The target is the arsenite-dependent repressor from Ferroplasma.

Target sequence: MEKIRDVNIYKMLSDEIRLHIMKLLSEKDMPVSDIVNALNIEQPLISHKLKELRENGMTISRKSGKNIIYSISDTLLEDVLRVTENAGNKLDLACNCVECDNNDK

Starting nanobody, the first reference, numbered sequentially along its chain: QVQLVESGGGLVQAGGSLRLSCAASGFTGPVVSMAWYRQAPGKEREWVAAIWLLIGLLRYADSVKGRFTISRDNAKNTVYLQMNSLKPEDTAVYYCNVVELRKDEGPRNYWGQGTQVTVSA

The predicted pose of the binder on its target:
Amino acid sequence: MEKIRDVNIYKMLSDEIRLHIMKLLSEKDMPVSDIVNALNIEQPLISHKLKELRENGMTISRKSGKNIIYSISDTLLEDVLRVTENAGNKLDLACNCVECDNNDK
Amino acid sequence: QVQLVESGGGLVQAGGSLRLSCAASGFTGPVVSMAWYRQAPGKEREWVAAIWLLIGLLRYADSVKGRFTISRDNAKNTVYLQMNSLKPEDTAVYYCNVVELRKDEGPRNYWGQGTQVTVSA
Repeated sequence: MEKIRDVNIYKMLSDEIRLHIMKLLSEKDMPVSDIVNALNIEQPLISHKLKELRENGMTISRKSGKNIIYSISDTLLEDVLRVTENAGNKLDLACNCVECDNNDK
Repeated sequence: QVQLVESGGGLVQAGGSLRLSCAASGFTGPVVSMAWYRQAPGKEREWVAAIWLLIGLLRYADSVKGRFTISRDNAKNTVYLQMNSLKPEDTAVYYCNVVELRKDEGPRNYWGQGTQVTVSA
């Protein structure tokens, strides 16, 4: 049985590193070096996550001189990211995970 | 001008605790990551903990999980590192790192001057 396309979108976005990369790219197209500079993770792992995203149609890339520039493949995916962020914020109004780990006394 | 000022380092006996602070200011774009790194003498700088603000996730290096807690002040761009159950191998200069996302330039990394943490046996 072939996978349905929306299941694949959810599977891709459920990974914390892939989700972070997608949110960075929703702000600005960027080369892998910029993605690495924005994350606290080794470049081979980021490259692996980017390969997974591209193979599943979540990102596209273009050559610009010597650089390869990554972008979100479709603006509808930006809407998915926005809506799920809004839903998450609404569900999480009474809890702040940053505060749960912080210096509250 | 972006400024990062670390404080809270010092000398402590093994098993003790310290709380590091990093006051960050001067950003013109959104801050997307706040992190702590450390560098022991003769070693490369290594990542310790991070807040990924775009997804609201706290991350820790395996060597500090369960002992260190990263947090921030929501009203200010101040990040903290609570370090408990300190070990001599935690001895290092601790650096604050902040990533600003500039729409016109992409991500910019900023580093503090470092604060020394020394853990005696």

Nothing here has been measured in the laboratory: every structure and every effect on binding is a computed prediction.

What happens when two CDR3 edits, D104Y and P107I, go into the binder together? In the reference, D104 only grazes the target's K28, while P107 lies against the target's M30, D34 and A38.

This mutant is predicted to leave the stability of the complex about the same, so the reference stays. Y104 still just grazes K28, and I107 gives up M30 but reaches N37. Proline and isoleucine are both nonpolar, which may be why the exchange costs little.

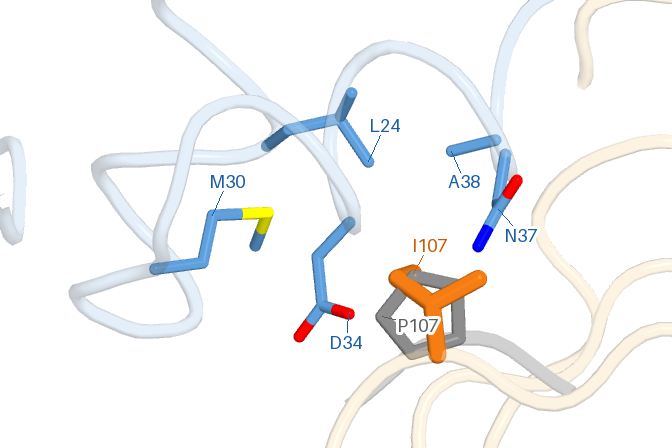
Binder edit P107I, with the old side chain in gray, the new one in orange and target residues L24, M30, D34, N37 and A38 in blue. These views use one predicted model apiece and draw its polar contacts as dashes; some don't hold up in repeat predictions, and the text doesn't count them.

Next, CDR2 receives L54G and L58T. L54 nestles against the target's H20, K23 and L24, and its backbone hydrogen-bonds to K23; L58 touches the target's D101. How much does the complex depend on these two leucines?

The mutant is predicted to destabilize the complex severely, and it is dropped. The model finds no placement it can trust for either new residue. Glycine has no side chain to cover H20, K23 and L24, a likely part of the loss, though the two edits can't be separated here.

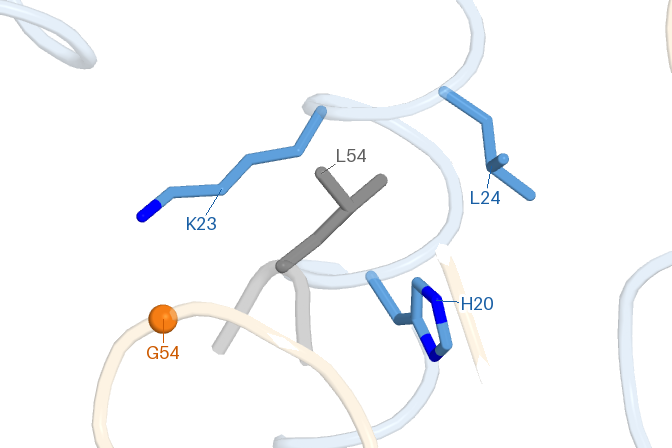
Binder edit L54G, laid onto the earlier design's pose, near target residues H20, K23 and L24.

Suppose position 54 gets a long side chain instead: L54K, again with L58T. The old residues and their contacts are the same as before. Does length make the difference?

This mutant, too, is predicted to destabilize the complex by a wide margin, and the reference stands. Neither residue is placed reliably. Lysine's positive charge would sit near the target's K23, also positive, so repulsion may contribute; L58T could share the blame.

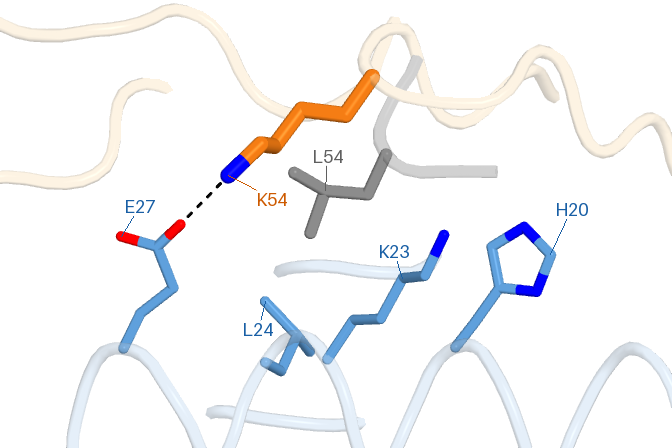
Binder edit L54K near target residues H20, K23, L24 and E27.

Now try L54M with L58N. Methionine is nonpolar like leucine but unbranched, and asparagine is polar. The contacts at stake are still H20, K23 and L24 for L54, and D101 for L58. What would you expect?

The mutant is predicted to stabilize the complex, so both edits are kept and it becomes the reference. M54 keeps every contact L54 had, including the backbone hydrogen bond to the target's K23, while N58 has no lasting contact. The listed contacts therefore don't explain the gain, and it can't be assigned to either edit.

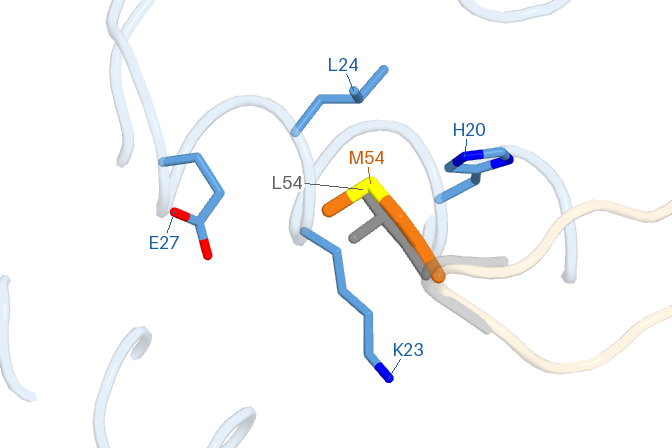
Binder edit L54M near target residues H20, K23, L24 and E27.

R59, at the end of CDR2, merely brushes the target's I41. Can it be traded for a neutral, polar residue through the single edit R59Q?

The mutant is predicted to destabilize the complex strongly, and it is set aside. Q59 has no dependable position in the model. So slight a contact does not account for so large an effect, and the cause stays open.

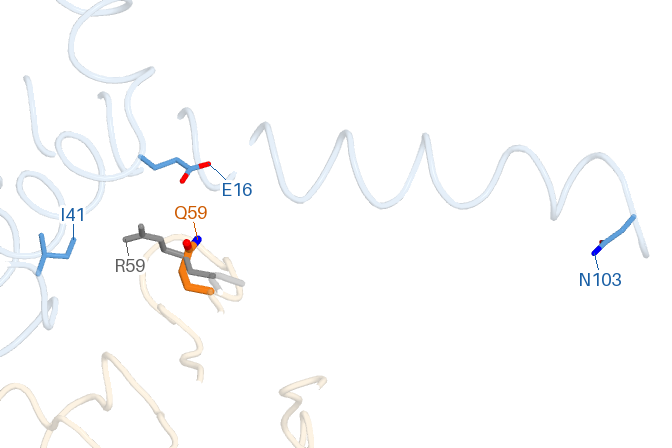
Binder edit R59Q near target residues E16, I41 and N103.

In CDR3, E105 skims the target's K28, and the side chain of N109 hydrogen-bonds to the backbone of the target's N37. What if E105R reverses one charge while N109D introduces another?

A large destabilization is predicted for this mutant, and the reference is unchanged. Neither new residue is confidently placed. R105 would bring a positive charge toward the positive K28, which may hurt, but N109D changes at the same time.

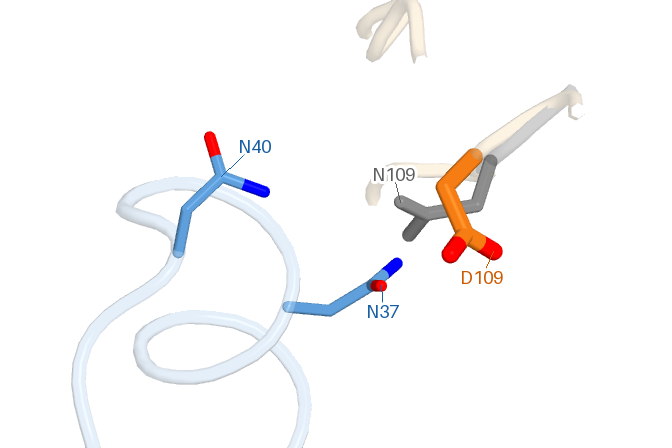
Binder edit N109D near target residues N37 and N40.

W52 in CDR2 lies against the target's I17, H20, L39 and I41; N97 in CDR3 just meets the target's N40. Will a smaller aromatic ring do at 52, in a mutant that combines W52Y with N97T?

The prediction is a heavily destabilized complex, so neither edit is carried forward. The model can't settle either residue. Tyrosine is smaller and more polar than tryptophan, and probably covers this largely greasy patch less well, though N97T may matter too.

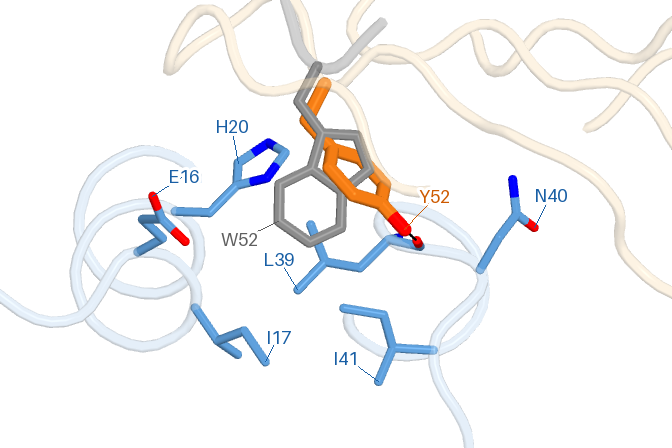
Binder edit W52Y near target residues E16, I17, H20, L39, N40 and I41.

Two glycines change next: G56R in CDR2 and G106P in CDR3. G56 has no steady contact with the target, and G106 only skims K28. Is there anything here for larger residues to find?

The mutant is predicted to stabilize the complex, and it becomes the new reference. R56 now hydrogen-bonds to the target's N89 and forms a salt bridge with D92, while P106 rests against D34. Some contacts are lost, among them the hydrogen bond from Y37 to N40. Opposite charges at R56 and D92 are a plausible source of the gain, but G106P arrived with it.

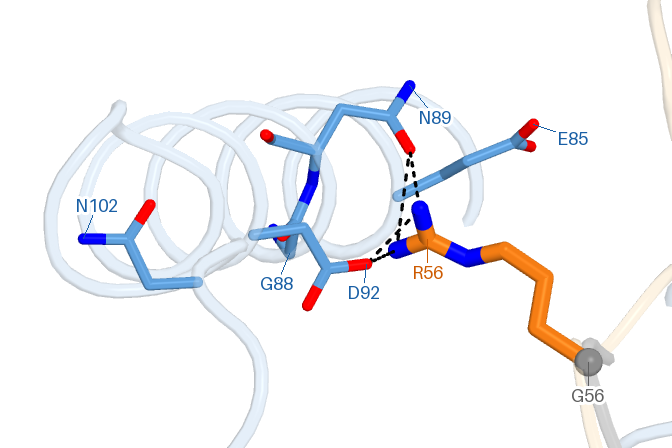
Binder edit G56R near target residues E85, G88, N89, D92 and N102.

Does position 56 need a charge, or only a polar group? R56N removes the charge facing the target's D92, and L101R in CDR3 adds one where L101 leans on the target's E27.

Together they are predicted to destabilize the complex greatly, and the reference holds. Neither residue gets a trustworthy position. Neutral asparagine cannot form a salt bridge with D92, a likely cost; whether R101 adds to the damage is unresolved.

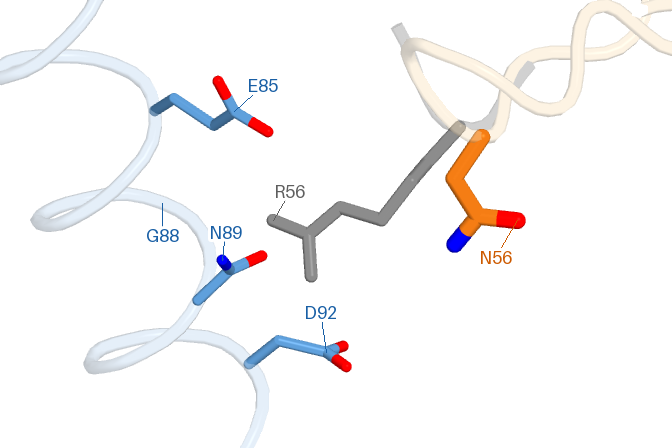
Binder edit R56N near target residues E85, G88, N89 and D92.

I55 in CDR2 is set against the target's E16, L19, H20 and K23. P107 touches D34 and A38, and its backbone hydrogen-bonds to N37. What follows from making one small and polar and the other large and aromatic, with I55S and P107Y?

This mutant is predicted to destabilize the complex by a large amount, and it is discarded. Both new residues lack a reliable placement. Serine offers far less nonpolar surface than isoleucine, which may explain part of the loss; P107Y may explain the rest.

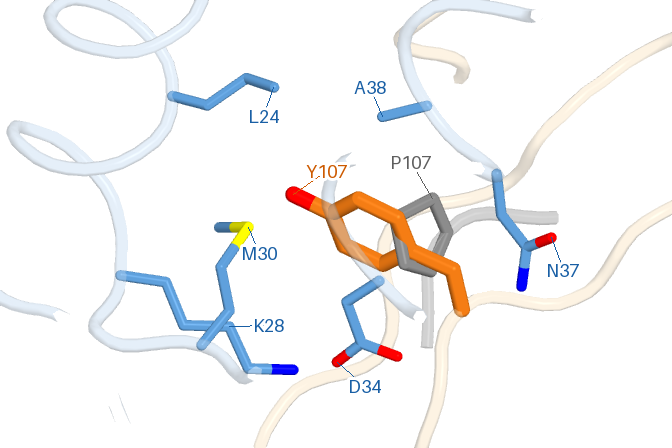
Binder edit P107Y near target residues L24, K28, M30, D34, N37 and A38.

Position 54 can also be tested alone. M54 covers the target's H20, K23 and L24, with a backbone hydrogen bond to K23. What does M54G do by itself?

It is predicted to destabilize the complex strongly, so M54 stays. G54 just grazes the target's H20, K23 and E85, and the hydrogen bond is gone. With no partner edit to share the blame, the missing side chain is the likely cause.

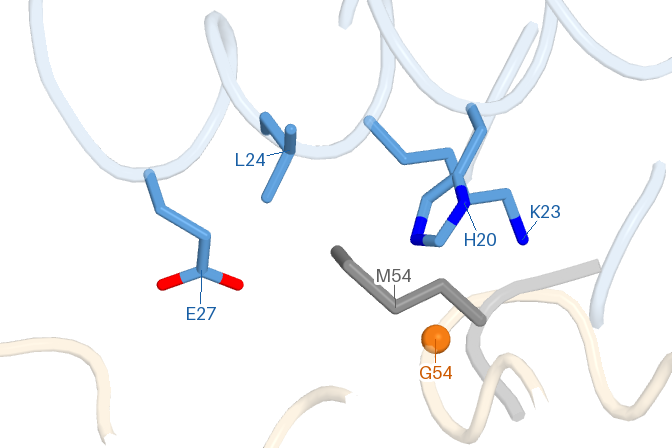
Binder edit M54G near target residues H20, K23, L24 and E27.

P30 in CDR1 makes no steady contact with the target. Does a long, positively charged side chain there, from the single edit P30K, change anything?

The mutant is predicted to stabilize the complex, and it becomes the reference. K30 forms a salt bridge with the target's E27, an attraction of opposite charges that probably drives the gain. Nearby, W52 regains L39, M54 reaches E27 and L101 reaches M30.

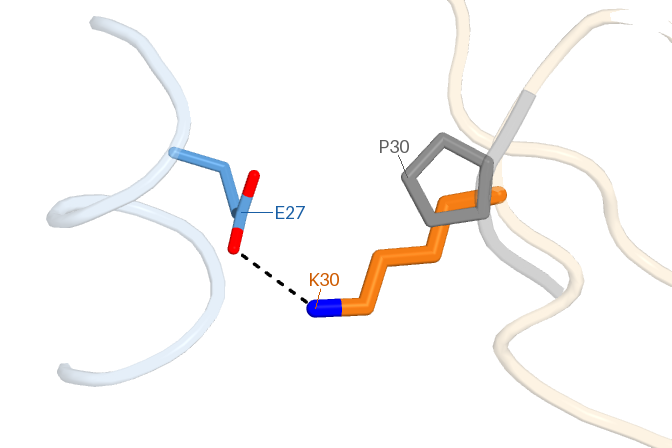
Binder edit P30K near target residue E27.

Can K30 lose its charge if I55 gains bulk? K30Q replaces the partner of the target's E27, while I55F puts an aromatic ring where I55 meets E16, L19, H20 and K23.

The mutant is predicted to destabilize the complex severely, and the reference remains. Q30 hardly meets E27. F55 leaves E16 but reaches L81, T84 and E85, while M54 loses H20 and its backbone hydrogen bond to K23. The larger ring may disturb its neighbor, and the lost charge may also count; the pair doesn't say which matters more.

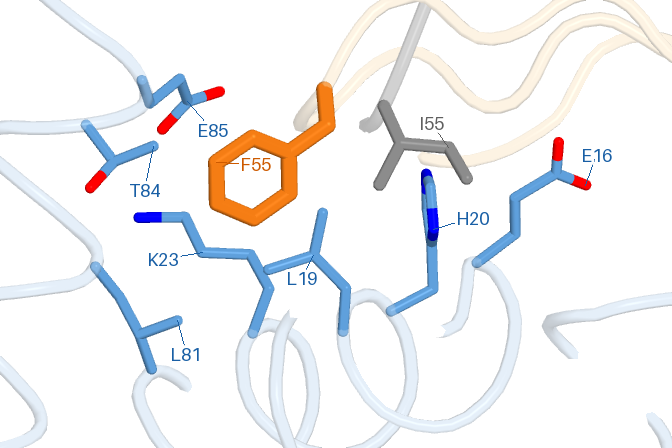
Binder edit I55F near target residues E16, L19, H20, K23, L81, T84 and E85.

L57 in CDR2 touches the target's E16, and N97 in CDR3 skims N40. How does the complex take two rings, L57F and N97H?

It is predicted to be destabilized, plainly but not drastically, and the edits are not kept. Both residues meet the same target residues as before. What disappears is N109's hydrogen bond to the backbone of N37, perhaps an indirect cost of the added bulk.

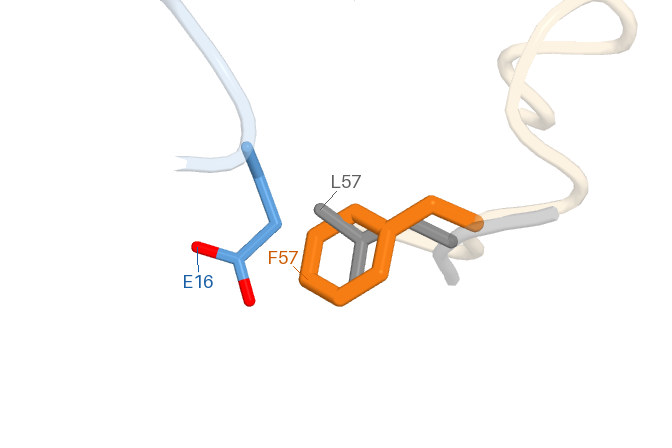
Binder edit L57F near target residue E16.

If L57 is cut back instead, with L57A alone, how much does its contact with the target's E16 turn out to be worth?

Very little: the predicted stability is about the same, and the reference keeps its leucine. A57 only grazes E16, so the larger side chain seems to contribute little here.

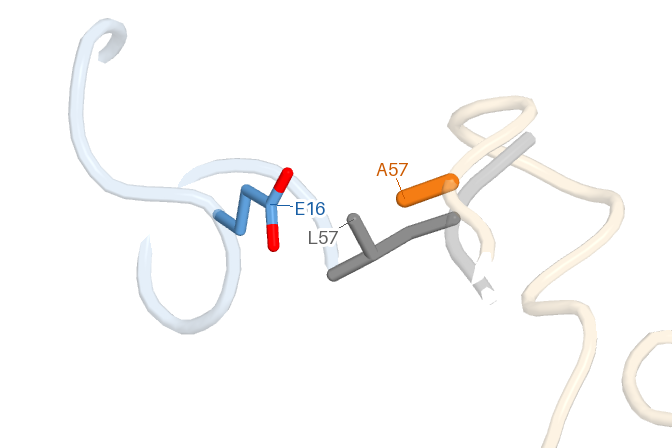
Binder edit L57A near target residue E16.

R56K keeps the positive charge near the target's N89 and D92. N109S shortens a side chain that hydrogen-bonds to both N40 and the backbone of N37. Are these near-equivalents good enough?

The mutant is predicted to destabilize the complex, though not drastically, and the reference stays. K56 holds the hydrogen bond to N89 but not the salt bridge with D92; S109 only brushes N37. Serine's shorter reach may cost those hydrogen bonds, and the two edits share the result.

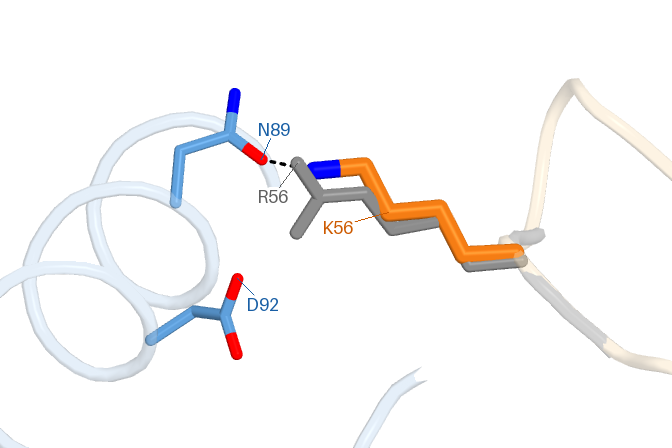
Binder edit R56K near target residues N89 and D92.

W52 spans the target's I17, H20, L39 and I41. What becomes of the complex when W52G, on its own, takes that ring away?

It is predicted to be strongly destabilized, and the edit is rejected. G52 grazes H20 alone, the whole pose shifts, and R56 loses both N89 and D92. S33 picks up new hydrogen bonds, evidently not enough to compensate. The loss of a large aromatic surface is the likely reason.

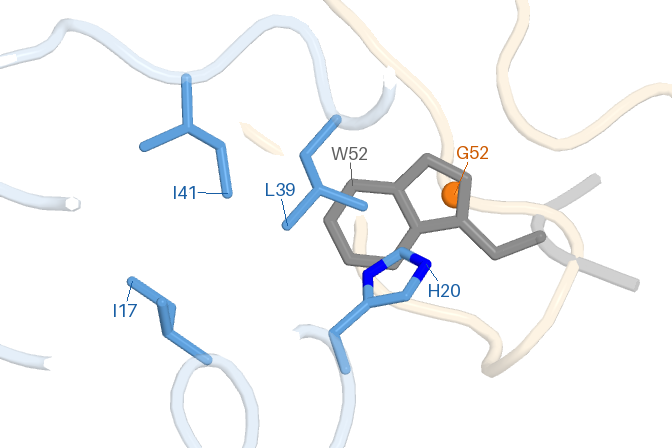
Binder edit W52G near target residues I17, H20, L39 and I41.

Finally, R56S puts a short, neutral side chain where R56 meets the target's N89 and D92, and N97T alters the residue skimming N40. Can the interface spare them?

A large destabilization is predicted, and the reference is retained. Neither new residue keeps a steady contact with the target. Serine is too short and uncharged to replace arginine's salt bridge, a probable cause, with N97T as a possible accomplice.

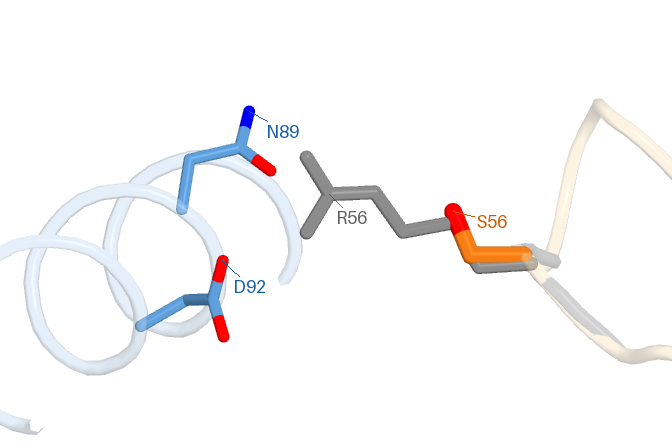
Binder edit R56S near target residues N89 and D92.

The overall best is therefore the reference carrying P30K, L54M, G56R, L58N and G106P, predicted to stabilize the complex greatly relative to the start, with moderate confidence in its interface: QVQLVESGGGLVQAGGSLRLSCAASGFTGKVVSMAWYRQAPGKEREWVAAIWLMIRLNRYADSVKGRFTISRDNAKNTVYLQMNSLKPEDTAVYYCNVVELRKDEPPRNYWGQGTQVTVSA

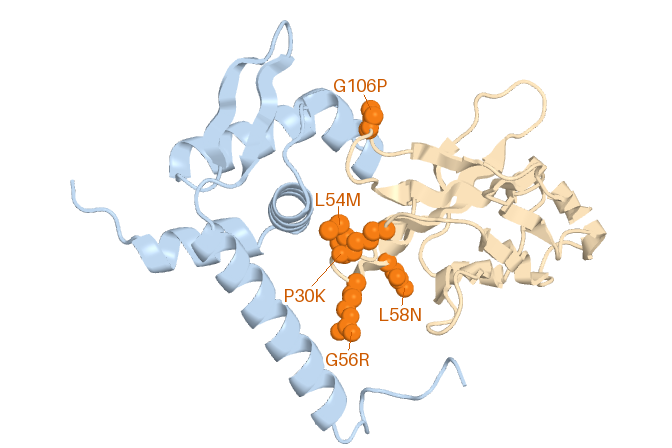
The whole final complex, with the target in pale blue, the binder in pale orange and the side chains that differ from the start as orange spheres.

What does this target want from a binder? The predictions favor a greasy CDR2 center. Position 52 wants tryptophan against I17, H20, L39 and I41: glycine alone fails, and tyrosine fails in a pair. Position 54 wants a nonpolar side chain of leucine or methionine size, not glycine; lysine also fares badly, though with a partner. Isoleucine is the best residue seen at 55, as serine and phenylalanine appear only in losing pairs.

Around that center, charge should be matched. Lysine at 30 suits E27, and arginine at 56 suits N89 and D92; asparagine, serine and lysine at 56 all do worse, each alongside another edit. In CDR3, asparagine at 109 and leucine at 101 are best kept, again on paired evidence. Position 107 accepts proline or isoleucine, while tyrosine there appears only in a losing pair. Position 57 tolerates trimming to alanine. R59 should stay, even though its contacts don't show why.

Above all, avoid stripping side chains from the CDR2 center, and avoid judging an edit by its number of contacts: F55 gains several in a mutant that still loses.